The target is a MarR-family transcriptional regulator from Eubacteriales, possibly a single domain of it, with the sequence: MNKESYEKKRHIGKYISQLYRKSSVFINKELAKYGIRSGQLMFLMDLYLKDGKNQEEISERLKIDKATTARALKKLEEQDFIKRIRDDNDKRSNKIYLTDTSKDLKEEVYGVLDEWNEKISKSLTREEKETLANLLEKVCKNINA

The starting design is a 78-residue minibinder: DDDDDDDDDDDDDDDERDEIAIARGAAKFALSLLEERDKANKDESDEKLMLALFFLEMFLGAAFDRFDDEDDDDDFLR

Co-folded model of the target and the binder:
């Protein structure tokens, strides 16, 4: 009677999905106190690495369509995390810069991500962390990322 | 007399669709971070590794969640 109930297997996808759902809850909860929503996080991280880019450069680097990119950047601008400054070399284009507000939050934002990383990897050696990254990269390439 | 109609619905559907699109882009961002580690100093390389792991998790998690949406079983491996 209860046999089709137990065909579940130990697939890596289940573990990855569980990890993703837990990280999403954690990140969204912790970043809410800074006014940062999960949909903006990758854009903010990209700008922390290097700002002074226009919207098309960000869209191309992240491989995210222009409309999605525009909406995420608009929300960051409304929260005073970015500002747009006219490009001296192309006055019909704006370069996007971090504000002092978002720069002042960098350590807090990275701290949240680091806290999550520590939570999931505290029993892993450095070698195991490198191996995990390499394995995830291989899996990612298998699905045409 | 608080009127907060404007904040309830605004962009909720766009946010969810955008989150999915962003998760799909996370793989490309993570791969670029891993490539950039070769030229980074140790602290920058460690930072990029941490970010890459996080965004690879995001991409793969979103991808597997979509396949695993309704089934109890993991059909996407068959």
């Amino acid at each position: 009677m209860n046999k089709e109930s137990y065909e579940k297997k130990r697939h890596i996808g289940k573990y990855i999905s569980q990890l993703y759902r837990k990280s999403s809850v954690f990140i969204n909860k912790e970043l809410a106190k800074y006014g940062i929503r999960s949909g903006q996080l990758m854009f903010l991280m990209d700008l922390y690495l290097k700002d002074g880019k226009n919207q098309e450069e960000i869209s191309e680097r992240l491989k995210i369509d222009k409309a999605t990119t525009a909406r995420a950047l608009k929300k960051l601008e409304e929260q005073d995390f970015i500002k747009r400054i006219r490009d001296d070399n192309d006055k019909r284009s704006n370069k996007i810069y971090l504000t002092d507000t978002s720069k002042d939050l960098k350590e807090e934002v990275y701290g949240v991500l680091d806290e999550w990383n520590e939570k999931i990897s505290k029993s892993l050696t450095r070698e195991e962390k490198e191996t995990l990254a390499n394995l995830l990269e291989k899996v990612c390439k298998n699905i045409n990322a | 007399d608080d009127d907060d109609d404007d904040d309830d619905d605004d962009d909720d559907d766009d946010d969810e669709r955008d989150e999915i699109a962003i998760a799909r882009g996370a793989a490309k961002f993570a791969l670029s971070l891993l490539e950039e580690r070769d030229k980074a100093n140790k602290d920058e390389s460690d930072e990029k590794l941490m970010l890459a792991l996080f965004f690879l998790e995001m991409f793969l998690g979103a991808a597997f969640d979509r396949f695993d949406d309704e089934d109890d079983d993991d059909d996407f491996l068959r």

The binder lays two helices across a mostly helical site. Its first helix meets target residues that include M42, R61, L62 and T68, while its second reaches Y20, Y110, W116 and the stretch from R126 to I143. All structures here are predicted, and every outcome is computed from them, not measured. Each trial mutates the reference, the best design so far, and is compared with it.

## Trial 1: F76Y

F76Y adds a hydroxyl to a residue in the binder's C-terminal tail that has no lasting contact with the target. The rank is essentially unchanged. Y76 also stays free of the target, and the starting design remains the reference.

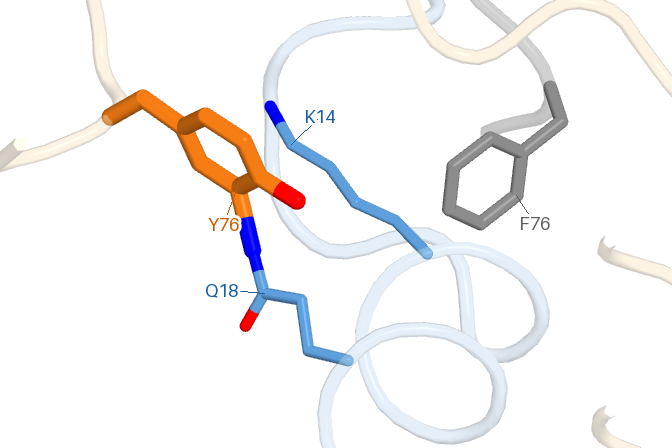
F76Y near target K14 and Q18, with the old binder overlaid on the new pose, the old side chain gray, the new one orange and target residues blue. Dashes in these pictures mark polar contacts in a single prediction; only those that persist from model to model count as bonds in the text.

## Trial 2: R17K/D74N

R17K in the first helix and D74N in the tail replace residues that do not engage the target. Predicted binding holds level, and neither is kept. The new side chains also lie outside the interface, although binder F64 picks up a contact with target V139.

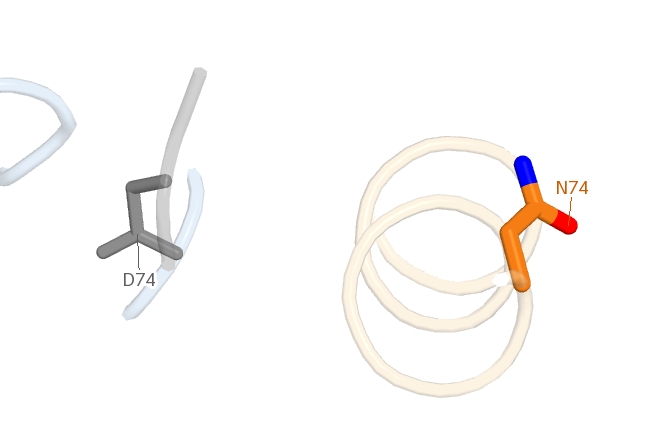
D74N with the old binder overlaid on the new pose and no target residue close enough to draw.

## Trial 3: E19L

E19L makes a first-helix position hydrophobic, where the glutamate has no consistent target partner. The variant ranks alongside the reference and is set aside. L19 only grazes target S38 and G39, probably burying too little surface to matter.

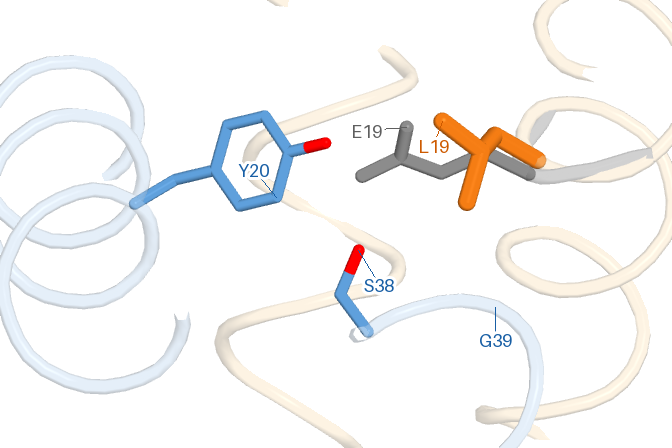
E19L with target Y20, S38 and G39.

## Trial 4: K28N/A62Y

K28N replaces a first-helix lysine resting against target K63, and A62Y enlarges a second-helix alanine that contacts target Y20. The pair is predicted to boost binding greatly, and this design becomes the reference.

N28 hydrogen-bonds to the backbone of target L62 and lies against L62 and K63, whereas Y62 only brushes Y20. Binder A21 now reaches target T68, binder F29 meets target R61, and binder R24 hydrogen-bonds to target N144. Binder I22 loses target I64 and T68. Removing a positive charge beside K63 while adding a backbone hydrogen bond is a plausible explanation, but the two mutations are not tested separately.

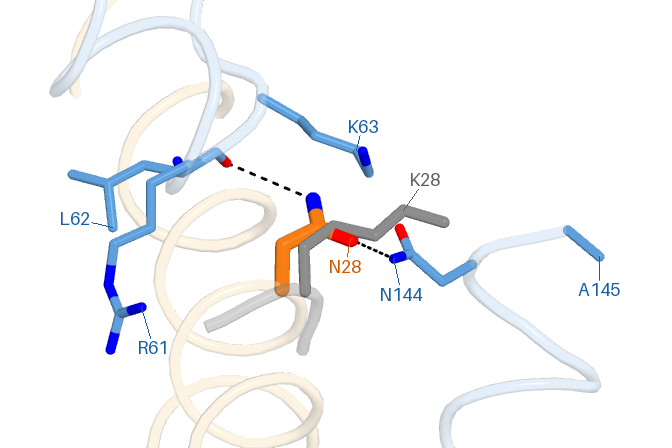
K28N with target R61, L62, K63 and N144.

## Trial 5: L31K

L31K puts a charge in the first helix, where the leucine covers target E137, C140 and K141. The result is a poorer predicted binder and is discarded.

K31 still lies along C140 and K141 and hydrogen-bonds to the backbone of target I143, but it leaves E137. Binder R37 switches its salt bridge from target E130 to E137, and binder R24 loses its bond to target N144. The new hydrogen bond apparently does not pay for trading a nonpolar side chain for a positive one beside K141.

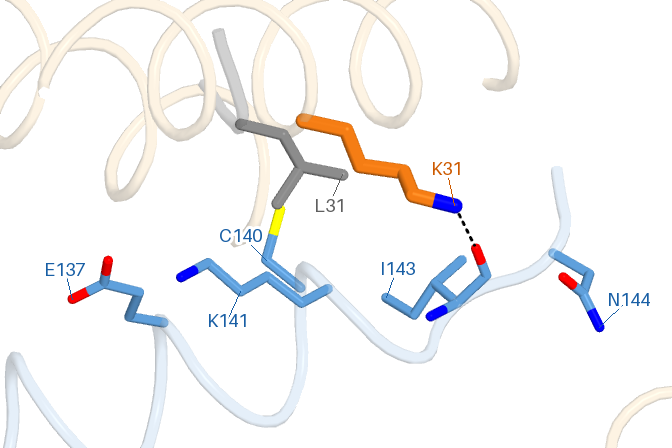
L31K with target E137, C140, K141 and I143.

## Trial 6: R78T

R78T changes the binder's last residue, which has no stable target contact. The model finds binding about as likely as before, so the reference stands. T78 likewise stays off the target, which suggests that this charge contributes little.

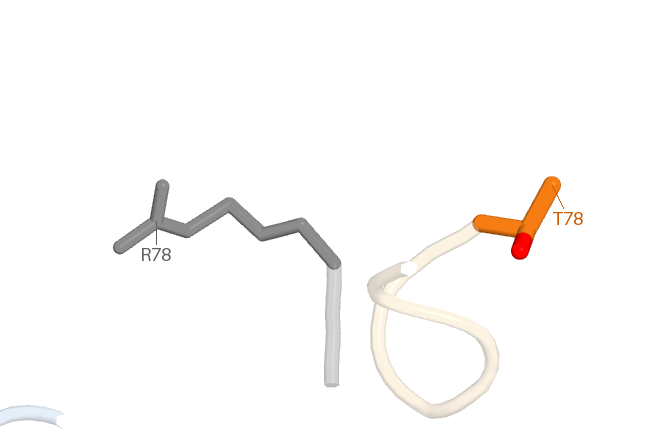
R78T with the old binder overlaid on the new pose and no target residue within drawing range.

## Trial 7: R24Y/L53Q

R24Y removes the first-helix arginine that hydrogen-bonds to target N144. L53Q replaces a second-helix leucine seated against target L132 and A133. This variant is expected to be a weaker binder and is dropped.

Y24 merely skims N144. Q53 keeps A133 and hydrogen-bonds to the backbone of target K129, but gives up L132. A polar amide probably suits this nonpolar patch less well than leucine, though the two mutations' effects cannot be separated.

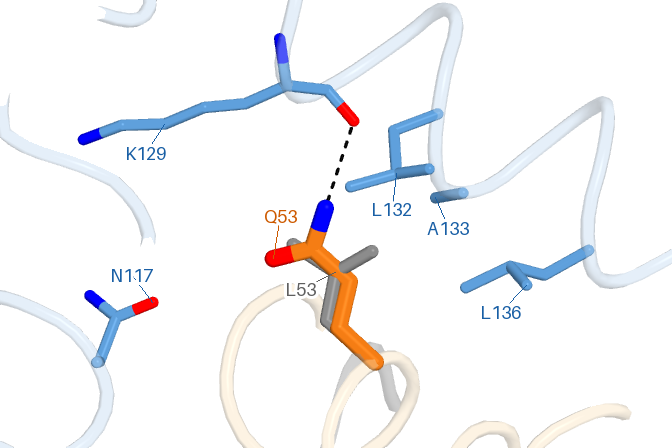
L53Q with target K129, L132 and A133.

## Trial 8: L56I/E57R

L56I alters a second-helix leucine touching target L136 and C140. E57R reverses the charge of its neighbor, which contacts target L19 and hydrogen-bonds to target S23 and W116. The design ranks far worse and is not retained.

I56 preserves the leucine's contacts, while R57 holds on to S23 alone. A long, positive side chain may fit poorly among L19 and W116. Isoleucine is also less favorable in a helix than leucine, so either mutation could contribute.

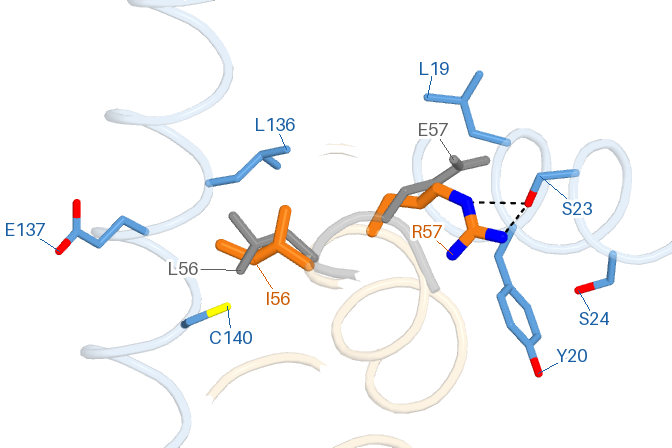
L56I/E57R with target L19, Y20, S23, L136 and C140.

## Trial 9: F29L

F29L shrinks a first-helix residue that spans target M42, M45, D46, L49, R61 and L62. By the model, the variant is less likely to bind, and F29 stays.

L29 reaches only L62. In addition, binder F54 loses target W116 and binder F55 loses target L41. Leucine appears too small for a pocket that the aromatic ring fills, so hydrophobic character alone seems insufficient here.

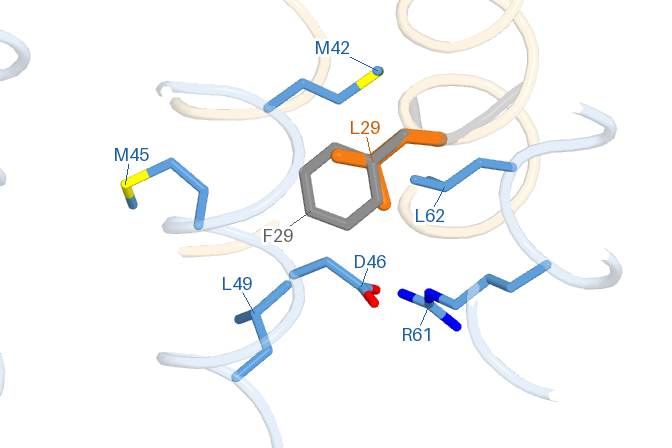
F29L with target M42, M45, D46, L49, R61 and L62.

## Trial 10: L51E/L60Y

L51E and L60Y replace second-helix leucines, the first touching target M45 and the second nestled among target L136, V139 and C140. Together they are predicted to diminish binding sharply, and both are discarded.

The binder settles into a different position. E51 lies against target Y110, close to the like charge of target D114, and Y60 contacts target I16 and I143 in place of its former partners. The salt bridge from binder E36 to target R61 also disappears. Charge repulsion and an oversized ring are both plausible causes, and this trial does not distinguish them.

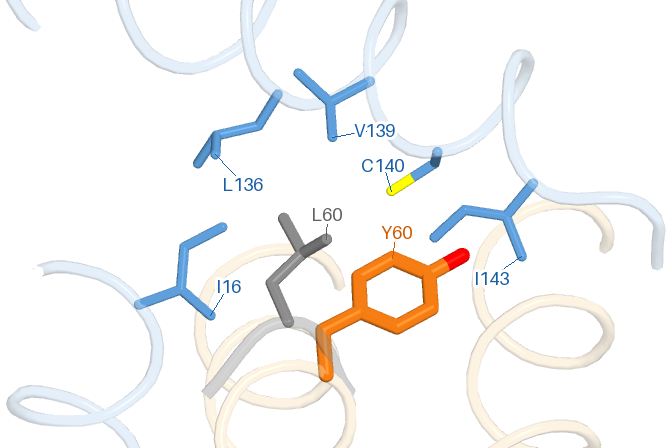
L60Y with target I16, L136, V139, C140 and I143.

## Trial 11: E57I

E57I substitutes a nonpolar side chain for the glutamate that touches target L19 and hydrogen-bonds to target S23 and W116. The variant is a better predicted binder and becomes the reference.

I57 fits against target L19, Y20 and W116. Binder L49 gains contact with target E130 and binder M50 with target D114, while the bond from binder R24 to target N144 is lost. This largely hydrophobic pocket probably gains more from nonpolar packing than from hydrogen bonds that require burying a charge. That reading also fits the poor result of the arginine-containing variant in trial 8.

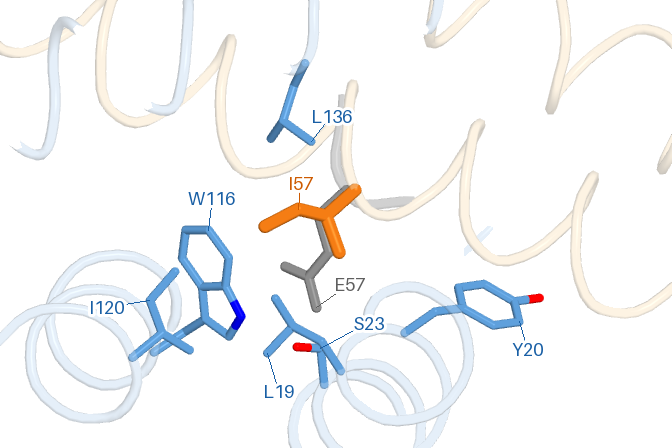
E57I with target L19, Y20, S23 and W116.

## Trial 12: L56M/F64Y

L56M changes the leucine against target L136, E137 and C140, and F64Y changes the ring against target G13, I16, V139 and I143. The ranking hardly moves, and neither is adopted. M56 adds target A133 to the leucine's partners, while Y64 keeps all but V139. These similar side chains seem to be tolerated, although opposing effects could cancel.

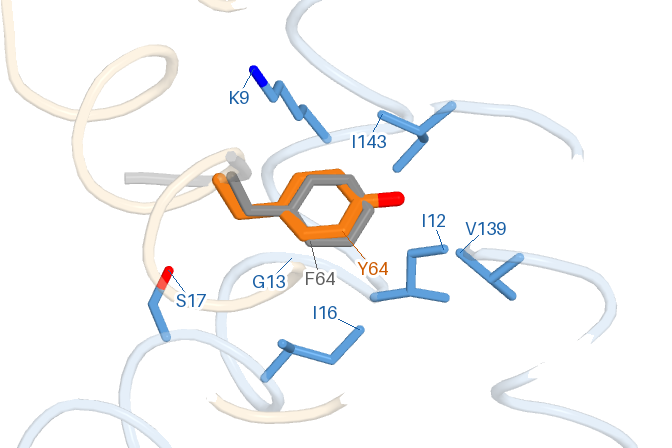
F64Y with target G13, I16, V139 and I143.

## Trial 13: D7L/D68V

D7L replaces a first-helix aspartate clear of the target, and D68V replaces a second-helix aspartate that lightly touches target K14 and S17. Expected binding is much the same, leaving the reference in place. Neither new side chain engages the target, so the added hydrophobic surface probably goes unused.

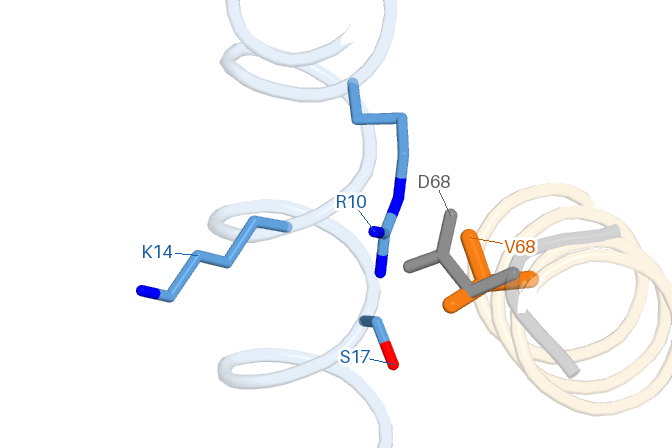
D68V with target R10, K14 and S17.

## Trial 14: R37A/E47F

R37A removes a first-helix arginine that forms a salt bridge with target E130 but sits near the positive target R126. E47F replaces the second-helix glutamate hydrogen-bonded to target Y110. The variant ranks level with the reference and is not kept.

A37 makes no contact, while F47 rests against target M45 and Y110. Binder S45 gains a hydrogen bond to R126, and binder L31 loses target C140 and K141. The original polar links may be dispensable, or their loss may be offset by new packing and reduced repulsion.

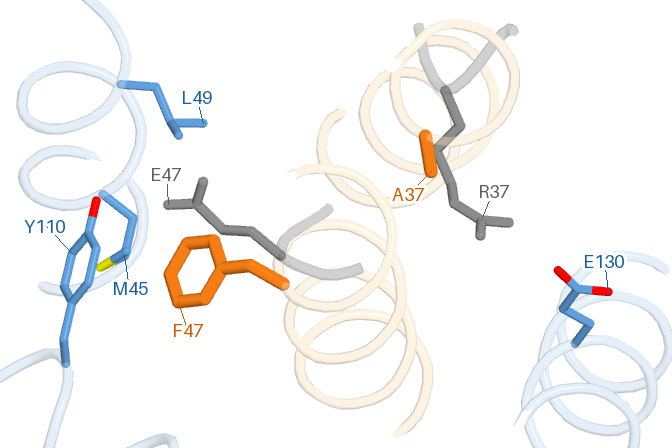
R37A/E47F with target M45, L49, Y110 and E130.

## Trial 15: D14Y

D14Y places a ring in the first helix, where the aspartate makes glancing contact with target R71. Predicted binding shows no real change, and D14 is retained. Y14 just reaches target K75, apparently exchanging one marginal contact for another.

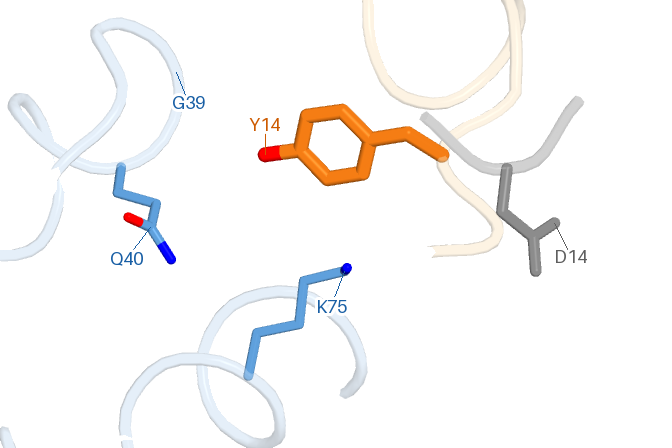
D14Y near target G39, Q40 and K75, with the old binder overlaid on the new pose.

## Trial 16: D65L

D65L removes a second-helix aspartate that hydrogen-bonds to target S17, touches target Y20 and forms a salt bridge with target R21. The model rates binding about equally likely, and the reference is unchanged. L65 lies against S17 and Y20 without the polar bonds. Nonpolar contact may compensate, or those bonds may add little in competition with water.

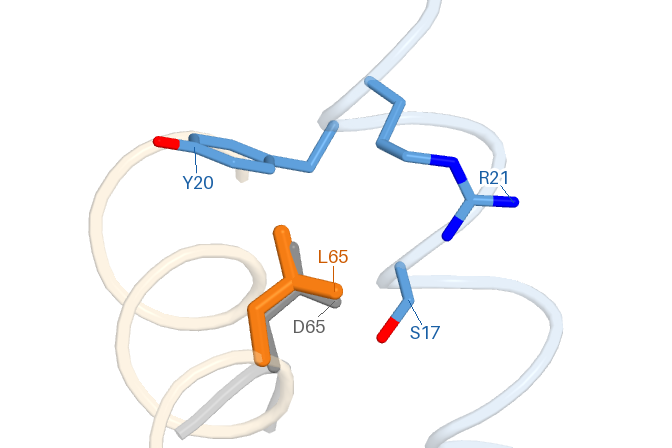
D65L with target S17, Y20 and R21.

## Trial 17: E47I/L49M

E47I replaces the glutamate bonded to target Y110, and L49M replaces the binder leucine touching target E130. This design is neither a better nor a poorer predicted binder and is set aside.

I47 keeps contact with Y110, and M49 extends from E130 to target A133. Binder L53 also gains target W116 and I120, while binder N28 loses its packing against target L62. As in trial 14, the hydrogen bond to Y110 appears replaceable.

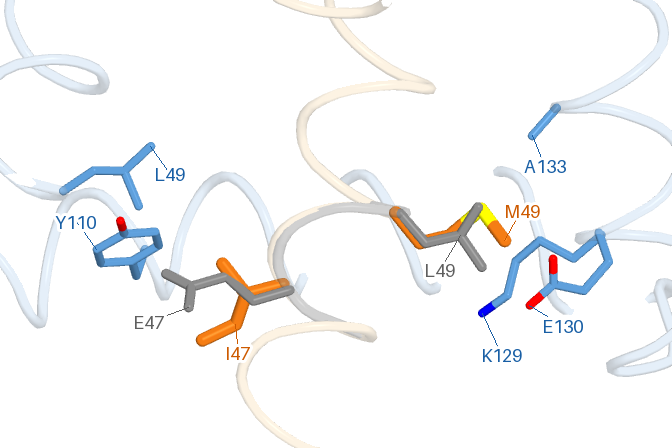
E47I/L49M with target L49, Y110, E130 and A133.

## Trial 18: F55Y

F55Y adds a hydroxyl to the second-helix ring lying against target L41, M42 and M45. The rank stays about where it was, so F55 remains. Y55 touches M42 and hydrogen-bonds to its backbone but loses L41 and M45. The new bond may roughly balance the lost packing.

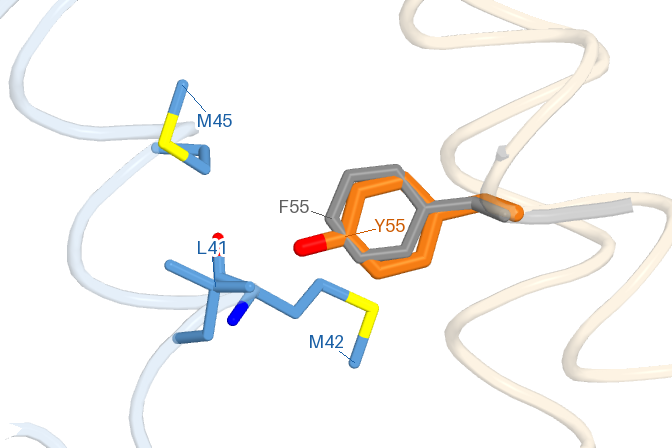
F55Y with target L41, M42 and M45.

## Trial 19: D14F/D65E

D14F replaces the aspartate at the fringe of target R71, and D65E lengthens the one engaging target S17, Y20 and R21. No appreciable change in binding is predicted, and neither is carried forward.

F14 contacts target G39 and A72. E65 keeps Y20 and the salt bridge to R21 but loses the hydrogen bond to S17. Taken with trials 15 and 16, this suggests that both positions accept varied chemistry.

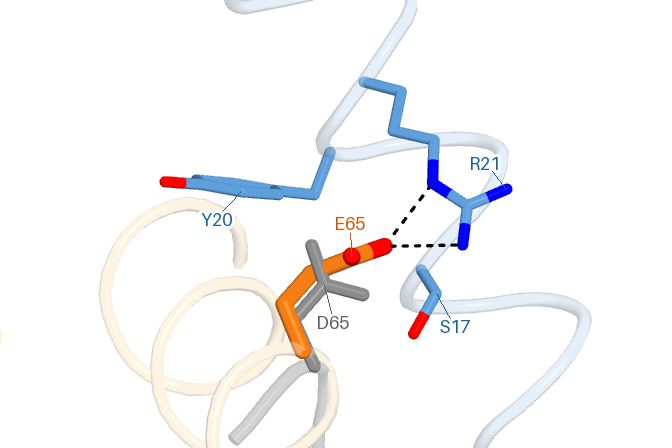
D65E with target S17, Y20 and R21.

## The final design and what the predictions favor

The best design is the reference from trial 11, carrying K28N/E57I/A62Y. It ranks far better than the start, and its interface is predicted with confidence.

Final sequence: DDDDDDDDDDDDDDDERDEIAIARGAANFALSLLEERDKANKDESDEKLMLALFFLIMFLGYAFDRFDDEDDDDDFLR

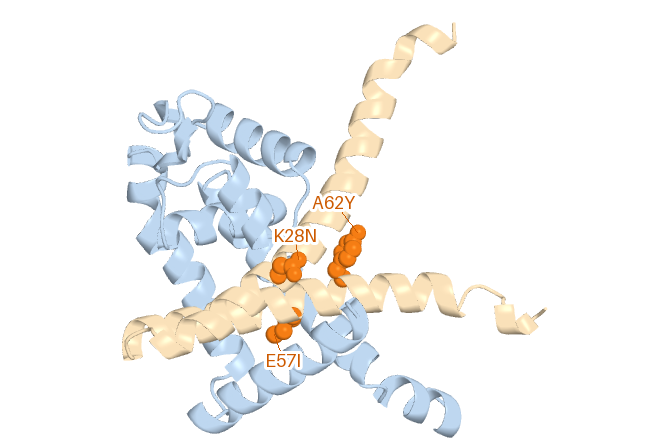
The final complex, with the target pale blue, the binder pale orange and side chains that differ from the start as orange spheres.

The predictions favor a hydrophobic interface with well-fitted side chains. On the binder's first helix, position 29 prefers phenylalanine over leucine in the pocket around target M42, M45 and L62, and position 31 prefers leucine over lysine beside target C140 and K141. A neutral asparagine at binder position 28, bonded to the backbone of target L62, is favored together with Y62, although their shares are unresolved.

On the second helix, position 57 favors isoleucine against target L19, Y20 and W116. Paired mutations suggest keeping leucine at binder positions 51, 53 and 60. Binder F54, M58 and F59 also line the interface but are untested. Binder positions 14, 47 and 65 tolerate both acidic and nonpolar residues, tyrosine is accepted at 55 and 64, and the tested tail mutations make little difference.

The changes to avoid, by these predictions, are shrinking binder F29 to leucine and placing lysine at 31. With less certainty, they include charged or polar residues at 51, 53 and 57 and a bulky ring at 60. A new hydrogen bond is not expected to help when it costs close nonpolar contact.